# A nanobody against the strand and terminal helix of a YlxR domain

A lone tryptophan sits one residue from the end of this YlxR domain-containing protein from Spiroplasma. It closes a helix rich in charged and polar side chains, which forms our site together with a short strand and its flanking loops.

The target sequence: MVNKQIILRKDVASNKMYPKQEMIRIVKNNEGQIFIDLSKKANGRGAYLKPDPQAVEKIKKTRALERCLKVKITPEIYDLILKEINDNWD

The starting nanobody: QVQLVESGGGLVQAGGSLRLSCAASERLSDTYIMGWFRQAPGKEREFVAAISRSGRYTDYADSVKGRFTISRDNNKNTISLQMNSLKPEDTAVYYCAATRVLYDRYLERGVDHWGQGTQVTVSS

Backbone model:
């Protein structure tokens, strides 16, 4: 049995590297739409975030997600991330 | 390849009930948010209901809140839509949908897989 290689990505809140399967992927596509990408394969500019409500609060204050995706992030998008955390990550 | 098959449509009198089911060809619990859309003649397809991967969270269009209930049985790879207090304006083709993307609204453009649709007709 061949072991799969673990793919690491940078957590936008901490700037530390974690396996991408441990994080939420947020994407801005070519049409400027922002969404959570559960497949981790959607086309567009992506950012990864550890599924921690405190990380969400941190990036709201630092605007790290806005810088990474090069777009303003509405409060509705942060609420969507919190909903994903609460539904599937705790 | 995921295939979605709806069942349970039909003709019903106003005030009546129907239960729609959607069977998936493979397990979707780990990856997909599931939902229902509908399309009435001459109108755009519109969101009806969605259920999260775990089943913990549901969302509904305002027009169906309190009357429709979405549920999910991940052991049988099915979702269901219990439709109560049906009105003639609920007449439409109902489509099962599966998506791996989550917008701030459930937009049909984000849907990865559609069923073929089942007709619901509510007579007055």
């Amino acid at each position: 049995m061949v072991n799969k290689q673990i793919i690491l990505r940078k957590d936008v809140a901490s700037n530390k590297m974690y396996p991408k399967q441990e994080m939420i992927r947020i994407v801005k596509n070519n049409e400027g739409q922002i969404f959570i990408d559960l497949s981790k394969k959607a086309n567009g500019r992506g950012a990864y975030l550890k599924p921690d409500p405190q990380a969400v609060e941190k990036i709201k204050k630092t605007r790290a997600l806005e810088r990474c995706l090069k777009v303003k992030i509405t409060p509705e998008i942060y609420d969507l991330i919190l909903k994903e955390i609460n539904d599937n990550w705790d | 390849q995921v295939q979605l098959v709806e069942s349970g449509g039909g003709l019903v009198q106003a005030g009546g009930s129907l239960r729609l089911s959607c069977a998936a060809s493979e397990r979707l619990s780990d990856t997909y948010i599931m939902g229902w859309f509908r399309q009435a003649p001459g109108k755009e397809r519109e969101f009806v209901a969605a259920i999260s991967r775990s089943g913990r969270y549901t969302d509904y269009a305002d027009s169906v809140k309190g009357r429709f209930t979405i549920s999910r049985d991940n052991n049988k790879n099915t979702i269901s839509l219990q439709m109560n207090s049906l009105k003639p304006e609920d007449t439409a083709v109902y489509y099962c949908a599966a998506t791996r993307v989550l917008y701030d609204r459930y937009l049909e453009r984000g849907v990865d897989h559609w069923g073929q649709g089942t007709q619901v007709t509510v007579s007055s």

Every structure and binding outcome here is computed, and none is measured. Residues are numbered sequentially along each chain, without an antibody numbering scheme. Each mutant is compared with the parent sequence, meaning the most favoured design up to that point.

## The CDR2 and CDR3 loops

With Y57N in CDR2, is binding to the target tightened or loosened?

Result: Loosened, the prediction says. The starting nanobody has no reliable placement on the target, and neither does the mutant. An aromatic ring gives way to a small amide, but no contacts are available to explain the drop.

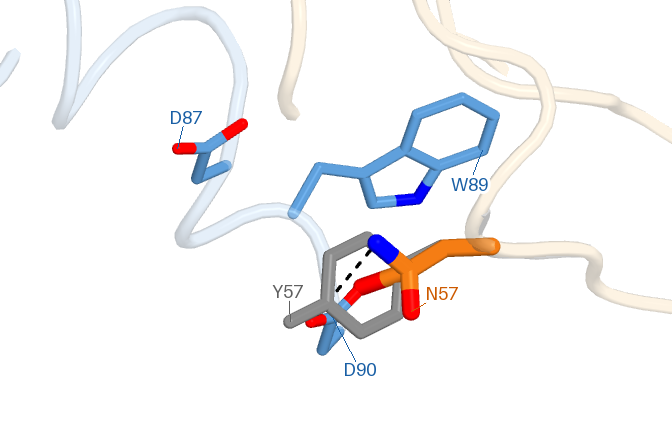
Y57N near target Asp87, Trp89 and Asp90, with the old binder laid onto the new pose; in the close-ups, old side chains are gray, new ones orange and target residues blue. Each close-up shows one of several predicted models, with close polar atoms joined by dashes; the text counts only contacts that most of the models share.

What does R100T in CDR3 do to complex formation?

Result: Complex formation is predicted to be favoured. The nanobody now settles into a definite position. Its Thr100 makes a backbone-to-backbone hydrogen bond with target Leu38 and rests against target Ser39. Threonine suits an extended backbone, which may help the loop line up here, though the unplaced parent offers no direct comparison. R100T joins the parent sequence.

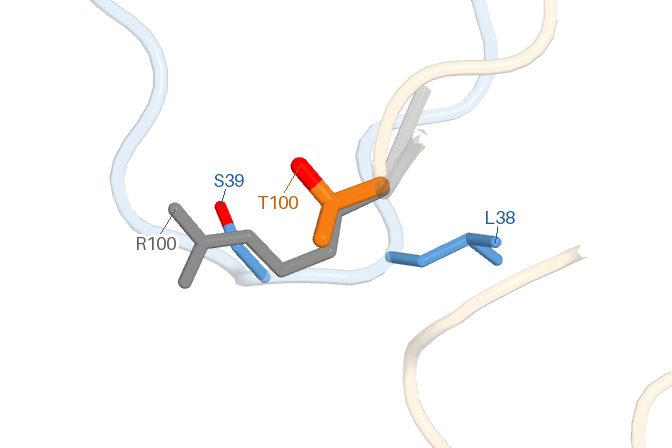
R100T beside target Leu38 and Ser39.

Does R105F in CDR3 weaken or strengthen binding?

Result: It weakens predicted binding sharply. Binder Arg105 lies against target Lys83 in the parent, whereas the mutant cannot be placed reliably. A rigid, greasy ring may be a poor substitute for a flexible, charged side chain beside this polar helix.

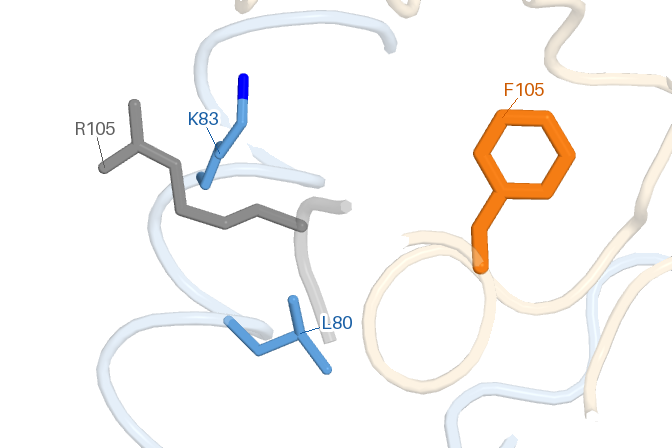
R105F near target Leu80 and Lys83, with the mutant laid onto the earlier pose.

With V101R in CDR3, does binding tighten or loosen?

Result: It tightens in the model. Valine and arginine both lie against target Phe35, and arginine's long chain and flat, charged tip are well suited to an aromatic neighbour.

The wider interface shifts too. Binder Ser52 and Ser54 gain hydrogen bonds to target Asp87, and binder Arg56 gains one to the backbone of target Asn86. In exchange, binder Arg53 loses a backbone hydrogen bond to target Asn88, and binder Asp59 and Arg105 lose their salt bridge and packing, respectively, with target Lys83. The benefit may therefore come partly from reseating CDR2. V101R is carried forward.

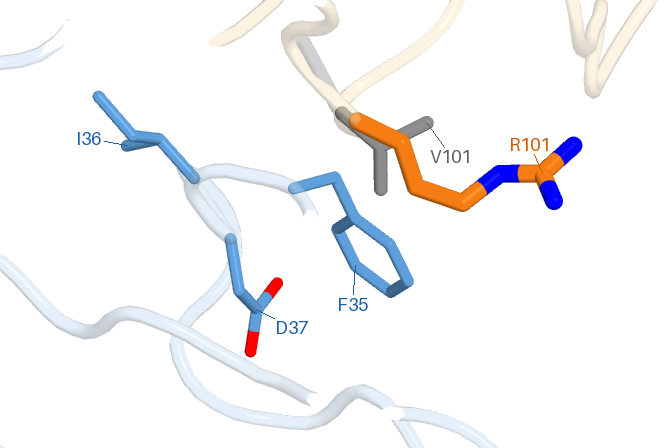
V101R with target Phe35, Ile36 and Asp37.

## The helix and its neighbouring strand

How does R56G in CDR2 affect complex formation?

Result: The complex is predicted to be disfavoured. Binder Arg56 hydrogen-bonds to the backbone of target Asn86 and forms a salt bridge with target Asp90. Glycine gives up both, making a backbone hydrogen bond to target Asp87 instead. That seems too little to replace a long, positive side chain at the acidic end of the helix.

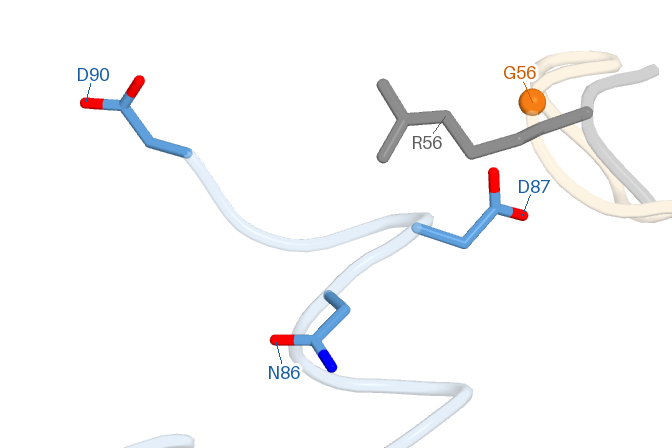
R56G near target Asn86, Asp87 and Asp90.

Does I33A+D104V, spanning CDR1 and CDR3, weaken or strengthen binding?

Result: It is predicted to strengthen binding. Binder Asp104 only grazes target Glu76 and Leu80, while Val104 nestles against target Glu76 and Ile77. Removing a negative charge near a glutamate and offering a hydrophobic group to an isoleucine both make chemical sense. Binder Ala33, meanwhile, gives up the isoleucine's contact with target Leu38.

Binder Arg53 and Ser54 gain backbone hydrogen bonds to target Asp87, and binder Tyr57 meets target Asn86. Binder Leu102 leaves target Leu80, and binder Tyr103 loses its hydrogen bond to target Gln33. Neither substitution can take the credit alone, and both enter the parent sequence.

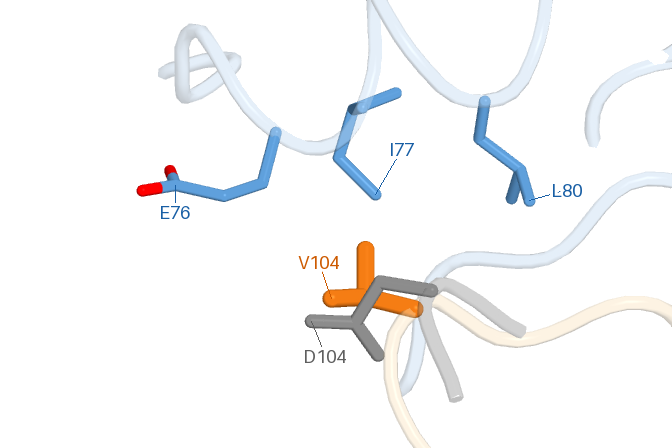
D104V with target Glu76, Ile77 and Leu80.

Is binding tightened or loosened by Y103N in CDR3?

Result: Loosened, by the look of the prediction. Binder Tyr103 lies against target Gln33 and Phe35, but asparagine merely brushes target Ile34, Phe35 and Leu80. The small amide probably cannot cover the strand as the broad ring does.

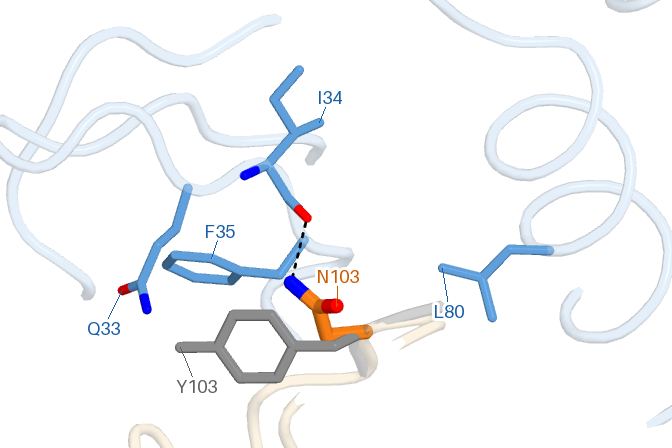
Y103N among target Gln33, Ile34, Phe35 and Leu80.

What happens to complex formation with S52A in CDR2?

Result: It is predicted to be disfavoured. Without the hydroxyl, binder residue 52 loses its hydrogen bond to target Asp87 and hardly reaches it. The backbone bonds from binder Arg53 and Ser54 to that aspartate go too, suggesting that the serine helps hold the whole turn around the carboxylate.

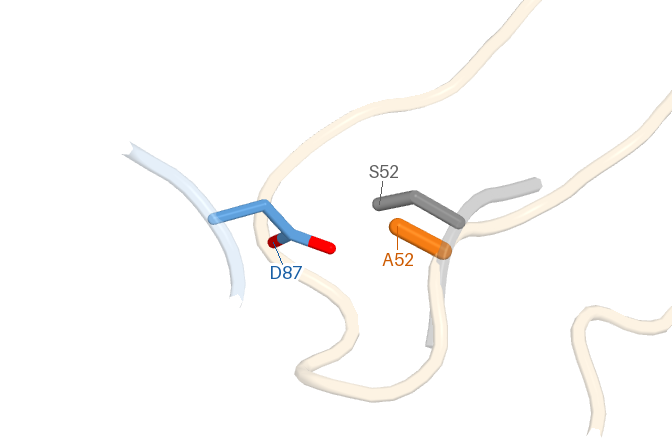
S52A beside target Asp87.

Does R53N+V104K, spanning CDR2 and CDR3, weaken or strengthen binding?

Result: Predicted binding weakens greatly. Binder Arg53 lies against target Leu38 and Asn88, forms a salt bridge with Glu84 and bonds to Asp87 through its backbone. Asparagine manages only a hydrogen bond to Asn88, and binder Ser54 also loses its backbone bond to Asp87.

Binder Lys104 makes no lasting contact where valine meets target Glu76 and Ile77, despite carrying a charge opposite to the glutamate's. Both positions lose contacts, so the blame cannot be divided.

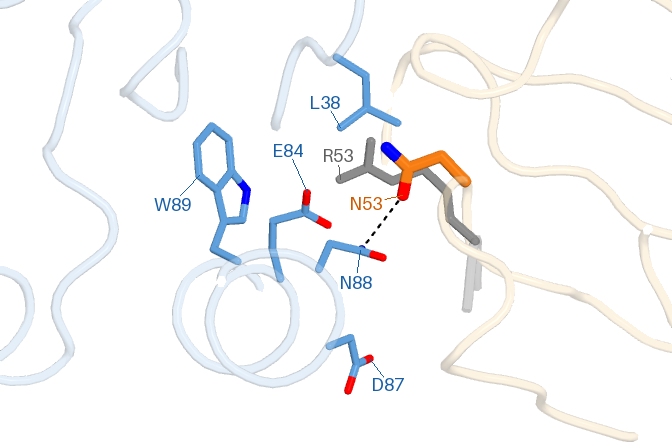
R53N with target Leu38, Glu84, Asp87, Asn88 and Trp89.

## CDR3 along the strand

With L102T, is binding tightened or loosened?

Result: Greatly loosened, according to the model. Binder Leu102 pairs its backbone with that of target Ile36, and its side chain sits against target Ile36 and Leu38. With threonine, the nanobody has no dependable position. A shorter, more polar side chain probably serves this hydrophobic patch poorly.

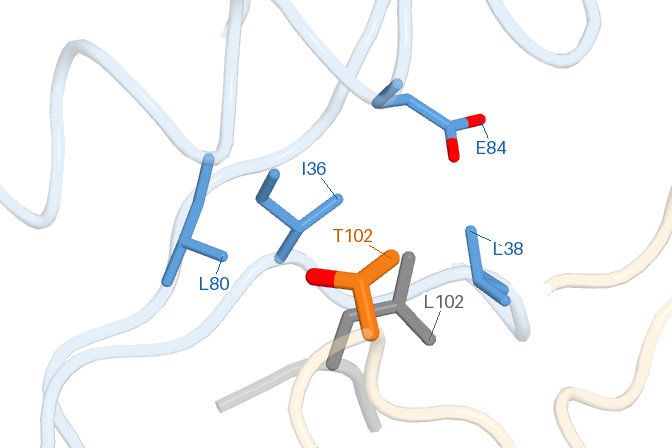
L102T with target Ile36, Leu38, Leu80 and Glu84.

What does L102A+Y103F do to complex formation?

Result: The complex is predicted to be strongly disfavoured. Binder Ala102 keeps the backbone bond and still touches target Ile36 and Leu38, although a methyl group offers less surface than leucine. The ring at binder position 103 moves from target Gln33 and Phe35 to Leu80, Lys83 and Glu84 on the helix.

Binder Val104 loses target Glu76 and Ile77, and binder Ser54 trades its backbone bond to target Asp87 for simple packing. A new hydrogen bond from binder Arg101 to target Gln33 apparently does not compensate. Either substitution could drive this rearrangement.

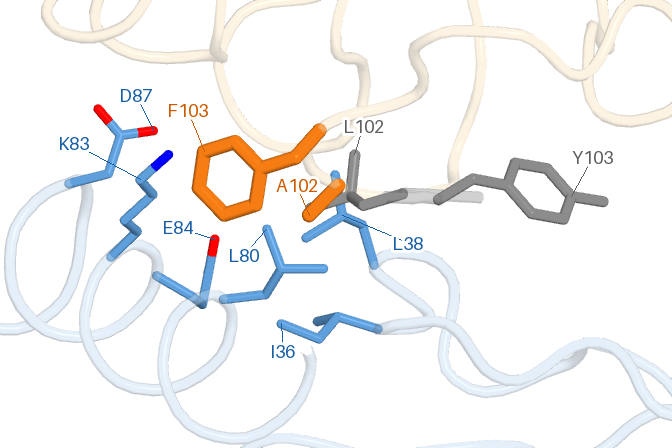
L102A+Y103F near target Ile36, Leu38, Leu80, Lys83 and Glu84, with the old binder laid onto the new pose.

## CDR2 around Asp87

Does G55R+Y57W weaken or strengthen binding?

Result: It weakens binding in the prediction. Binder Gly55 skims target Asp87, while arginine finds no stable partner. Binder Tyr57 touches target Lys83, Asn86 and Asp87, but tryptophan keeps only Lys83. Binder Arg56 comes to rest against Asp87, yet binder Arg53 and Ser54 lose their backbone bonds to it. The added bulk may distort the turn.

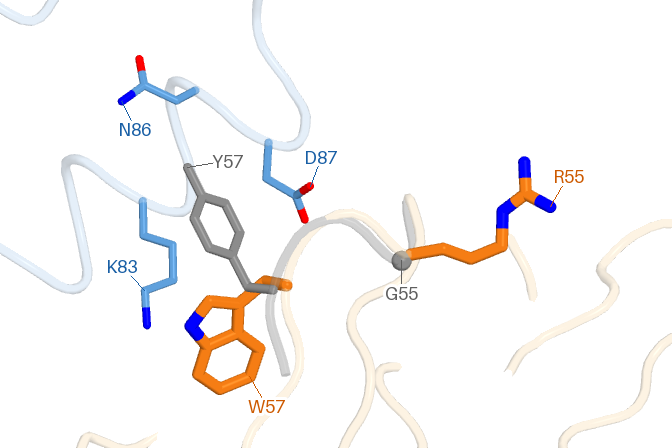
G55R+Y57W near target Lys83, Asn86 and Asp87.

With S54R, is binding tightened or loosened?

Result: Seemingly neither, as modelled. Binder residue 54 loses its side-chain hydrogen bond to target Asp87 but keeps the backbone one. The arginine lies against target Asp87 and Asn88 and hydrogen-bonds to the latter, while binder Arg56 adds packing and a backbone bond to Asp87. Gains and losses appear to cancel, and the parent keeps its serine.

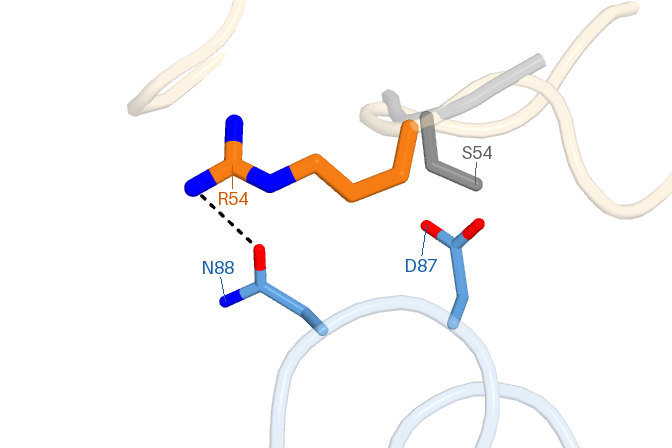
S54R with target Asp87 and Asn88.

How does complex formation respond to G55H+L107G, in CDR2 and CDR3?

Result: It is predicted to be about the same. Binder His55 skims target Asp87 just as glycine does, and binder Gly107 loses only the leucine's faint contact with target Gln33. Binder Ser54 gains packing against target Asp87, and binder Val104 against target Leu80. Both substituted positions seem peripheral, and the parent sequence stays unchanged.

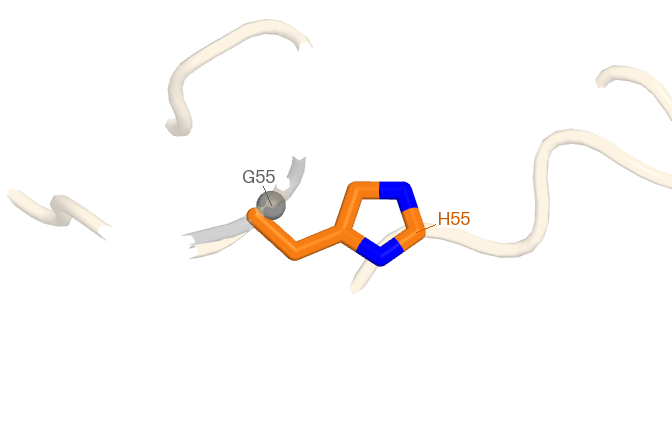
G55H, with no target residue close enough to be drawn.

## Opposite Phe35 and Asn86

Does R101G weaken or strengthen binding?

Result: It is expected to weaken binding severely. The parent's Arg101 lies against target Phe35, and the glycine mutant has no trustworthy placement. Glycine leaves no side chain for the ring and may also make the loop too flexible beside the strand.

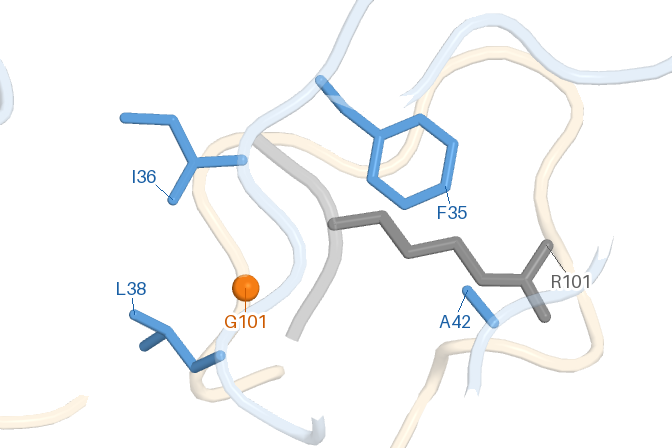
R101G near target Phe35, Ile36, Leu38 and Ala42.

With R56H+R101Y, is binding tightened or loosened?

Result: Much loosened, in the prediction. In the parent, binder Arg56 rests against target Asn86 and bonds to its backbone, while binder Arg101 meets target Phe35. With rings at both positions, no clear binding arrangement emerges. Tyrosine might seem a natural partner for phenylalanine, but this pair cannot show how it would fare alone.

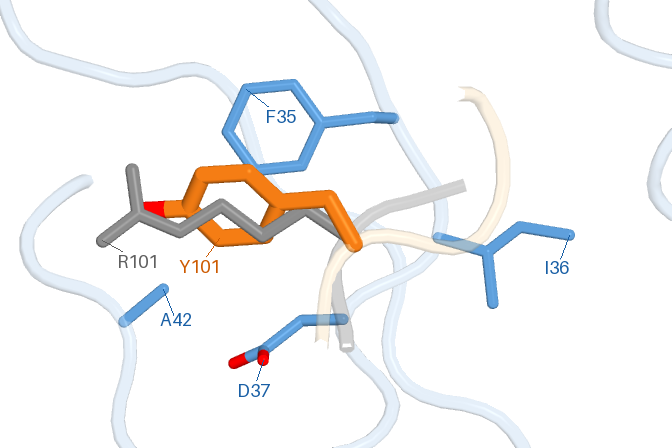
R101Y near target Phe35, Ile36, Asp37 and Ala42.

What does R56F on its own do to complex formation?

Result: It is predicted to disfavour the complex heavily. Phenylalanine's side chain cannot donate the hydrogen bond that binder Arg56 makes to the backbone of target Asn86, and the model cannot place the mutant with confidence. Since glycine also does worse, this position seems to need arginine's polar reach, which bulk does not replace.

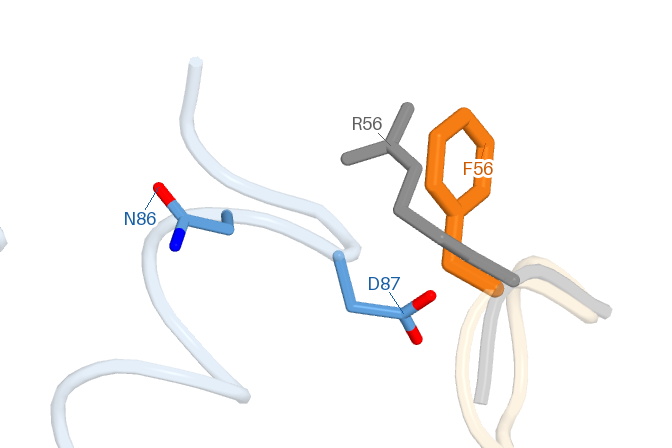
R56F near target Asn86 and Asp87, with the mutant laid onto the earlier pose.

Does T100Y+R101T weaken or strengthen binding?

Result: It weakens computed binding. Binder Tyr100 keeps the backbone bond to target Leu38 and the contact with target Ser39, and binder Thr101 still touches target Phe35. With the partners unchanged, the contacts do not explain the decline. A smaller side chain at 101 would fit the earlier preference for arginine over valine, but the tyrosine could also be responsible.

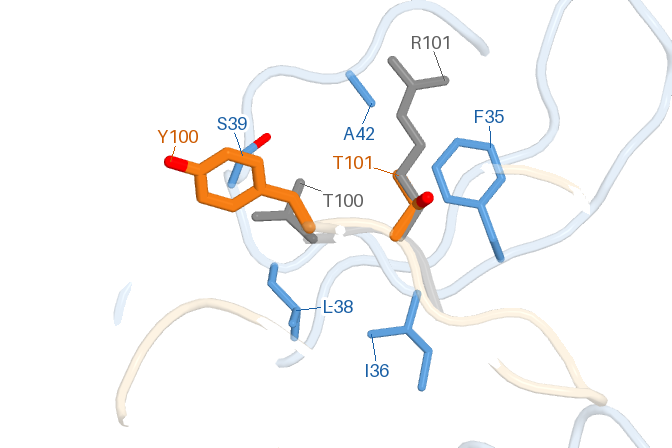
T100Y+R101T with target Phe35, Ile36, Leu38 and Ser39.

Is binding tightened or loosened by R56L+Y57F?

Result: Greatly loosened, the model predicts. The parent's Arg56 bonds to the backbone of target Asn86, and its Tyr57 lies against target Lys83, Asn86 and Asp87. The mutant has no settled position. Both substitutions strip polar groups from residues facing a polar helix, though losing the arginine might be enough by itself.

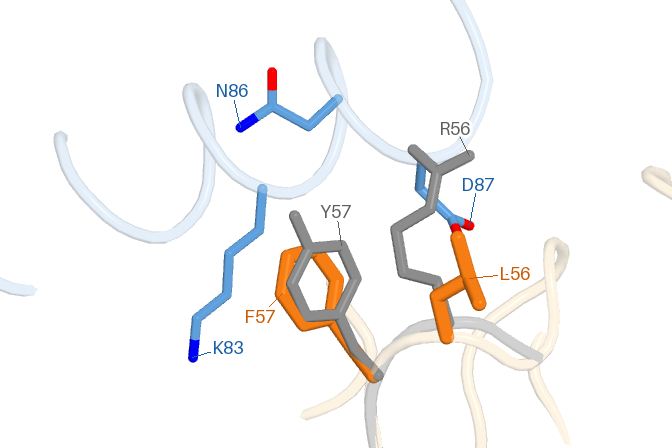
R56L+Y57F near target Lys83, Asn86 and Asp87, with the mutant laid onto the earlier pose.

## What this target wants

The best design overall carries I33A+R100T+V101R+D104V. Its predicted binding is far better than the starting nanobody's, and its interface is modelled with confidence.

The final sequence: QVQLVESGGGLVQAGGSLRLSCAASERLSDTYAMGWFRQAPGKEREFVAAISRSGRYTDYADSVKGRFTISRDNNKNTISLQMNSLKPEDTAVYYCAATTRLYVRYLERGVDHWGQGTQVTVSS

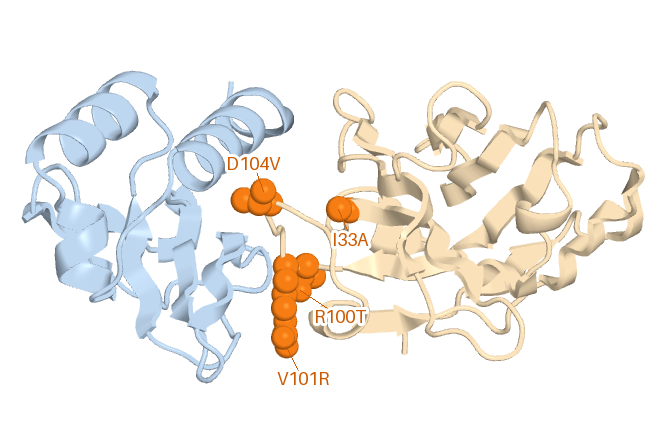
The whole final complex, with the target pale blue, the binder pale orange and the side chains that differ from the start as orange spheres.

Along the strand, the predictions favour a CDR3 that pairs backbones with the target, binder Thr100 with Leu38 and binder Leu102 with Ile36. They also favour arginine at 101 against target Phe35, leucine at 102 on the hydrophobic patch, and tyrosine at 103 against target Gln33 and Phe35. Valine at 104 appears to suit the spot by target Ile77, although it is never tested alone. Binder Arg109 adds a salt bridge to target Glu31, also untested.

At the end of the helix, the predictions favour hydrogen-bond donors and positive charge. Binder Ser52 and the backbones of 53 and 54 hold target Asp87, Arg53 pairs with target Glu84, Arg56 reaches the backbone of target Asn86, and Tyr57 lies alongside. Position 54 accepts arginine, and 55 and 107 tolerate the histidine and glycine tried together.

The predictions argue against shrinking binder residues 101 to 103, removing the hydroxyl at 52, putting phenylalanine at 105, or replacing Arg56 with glycine or a hydrophobic side chain.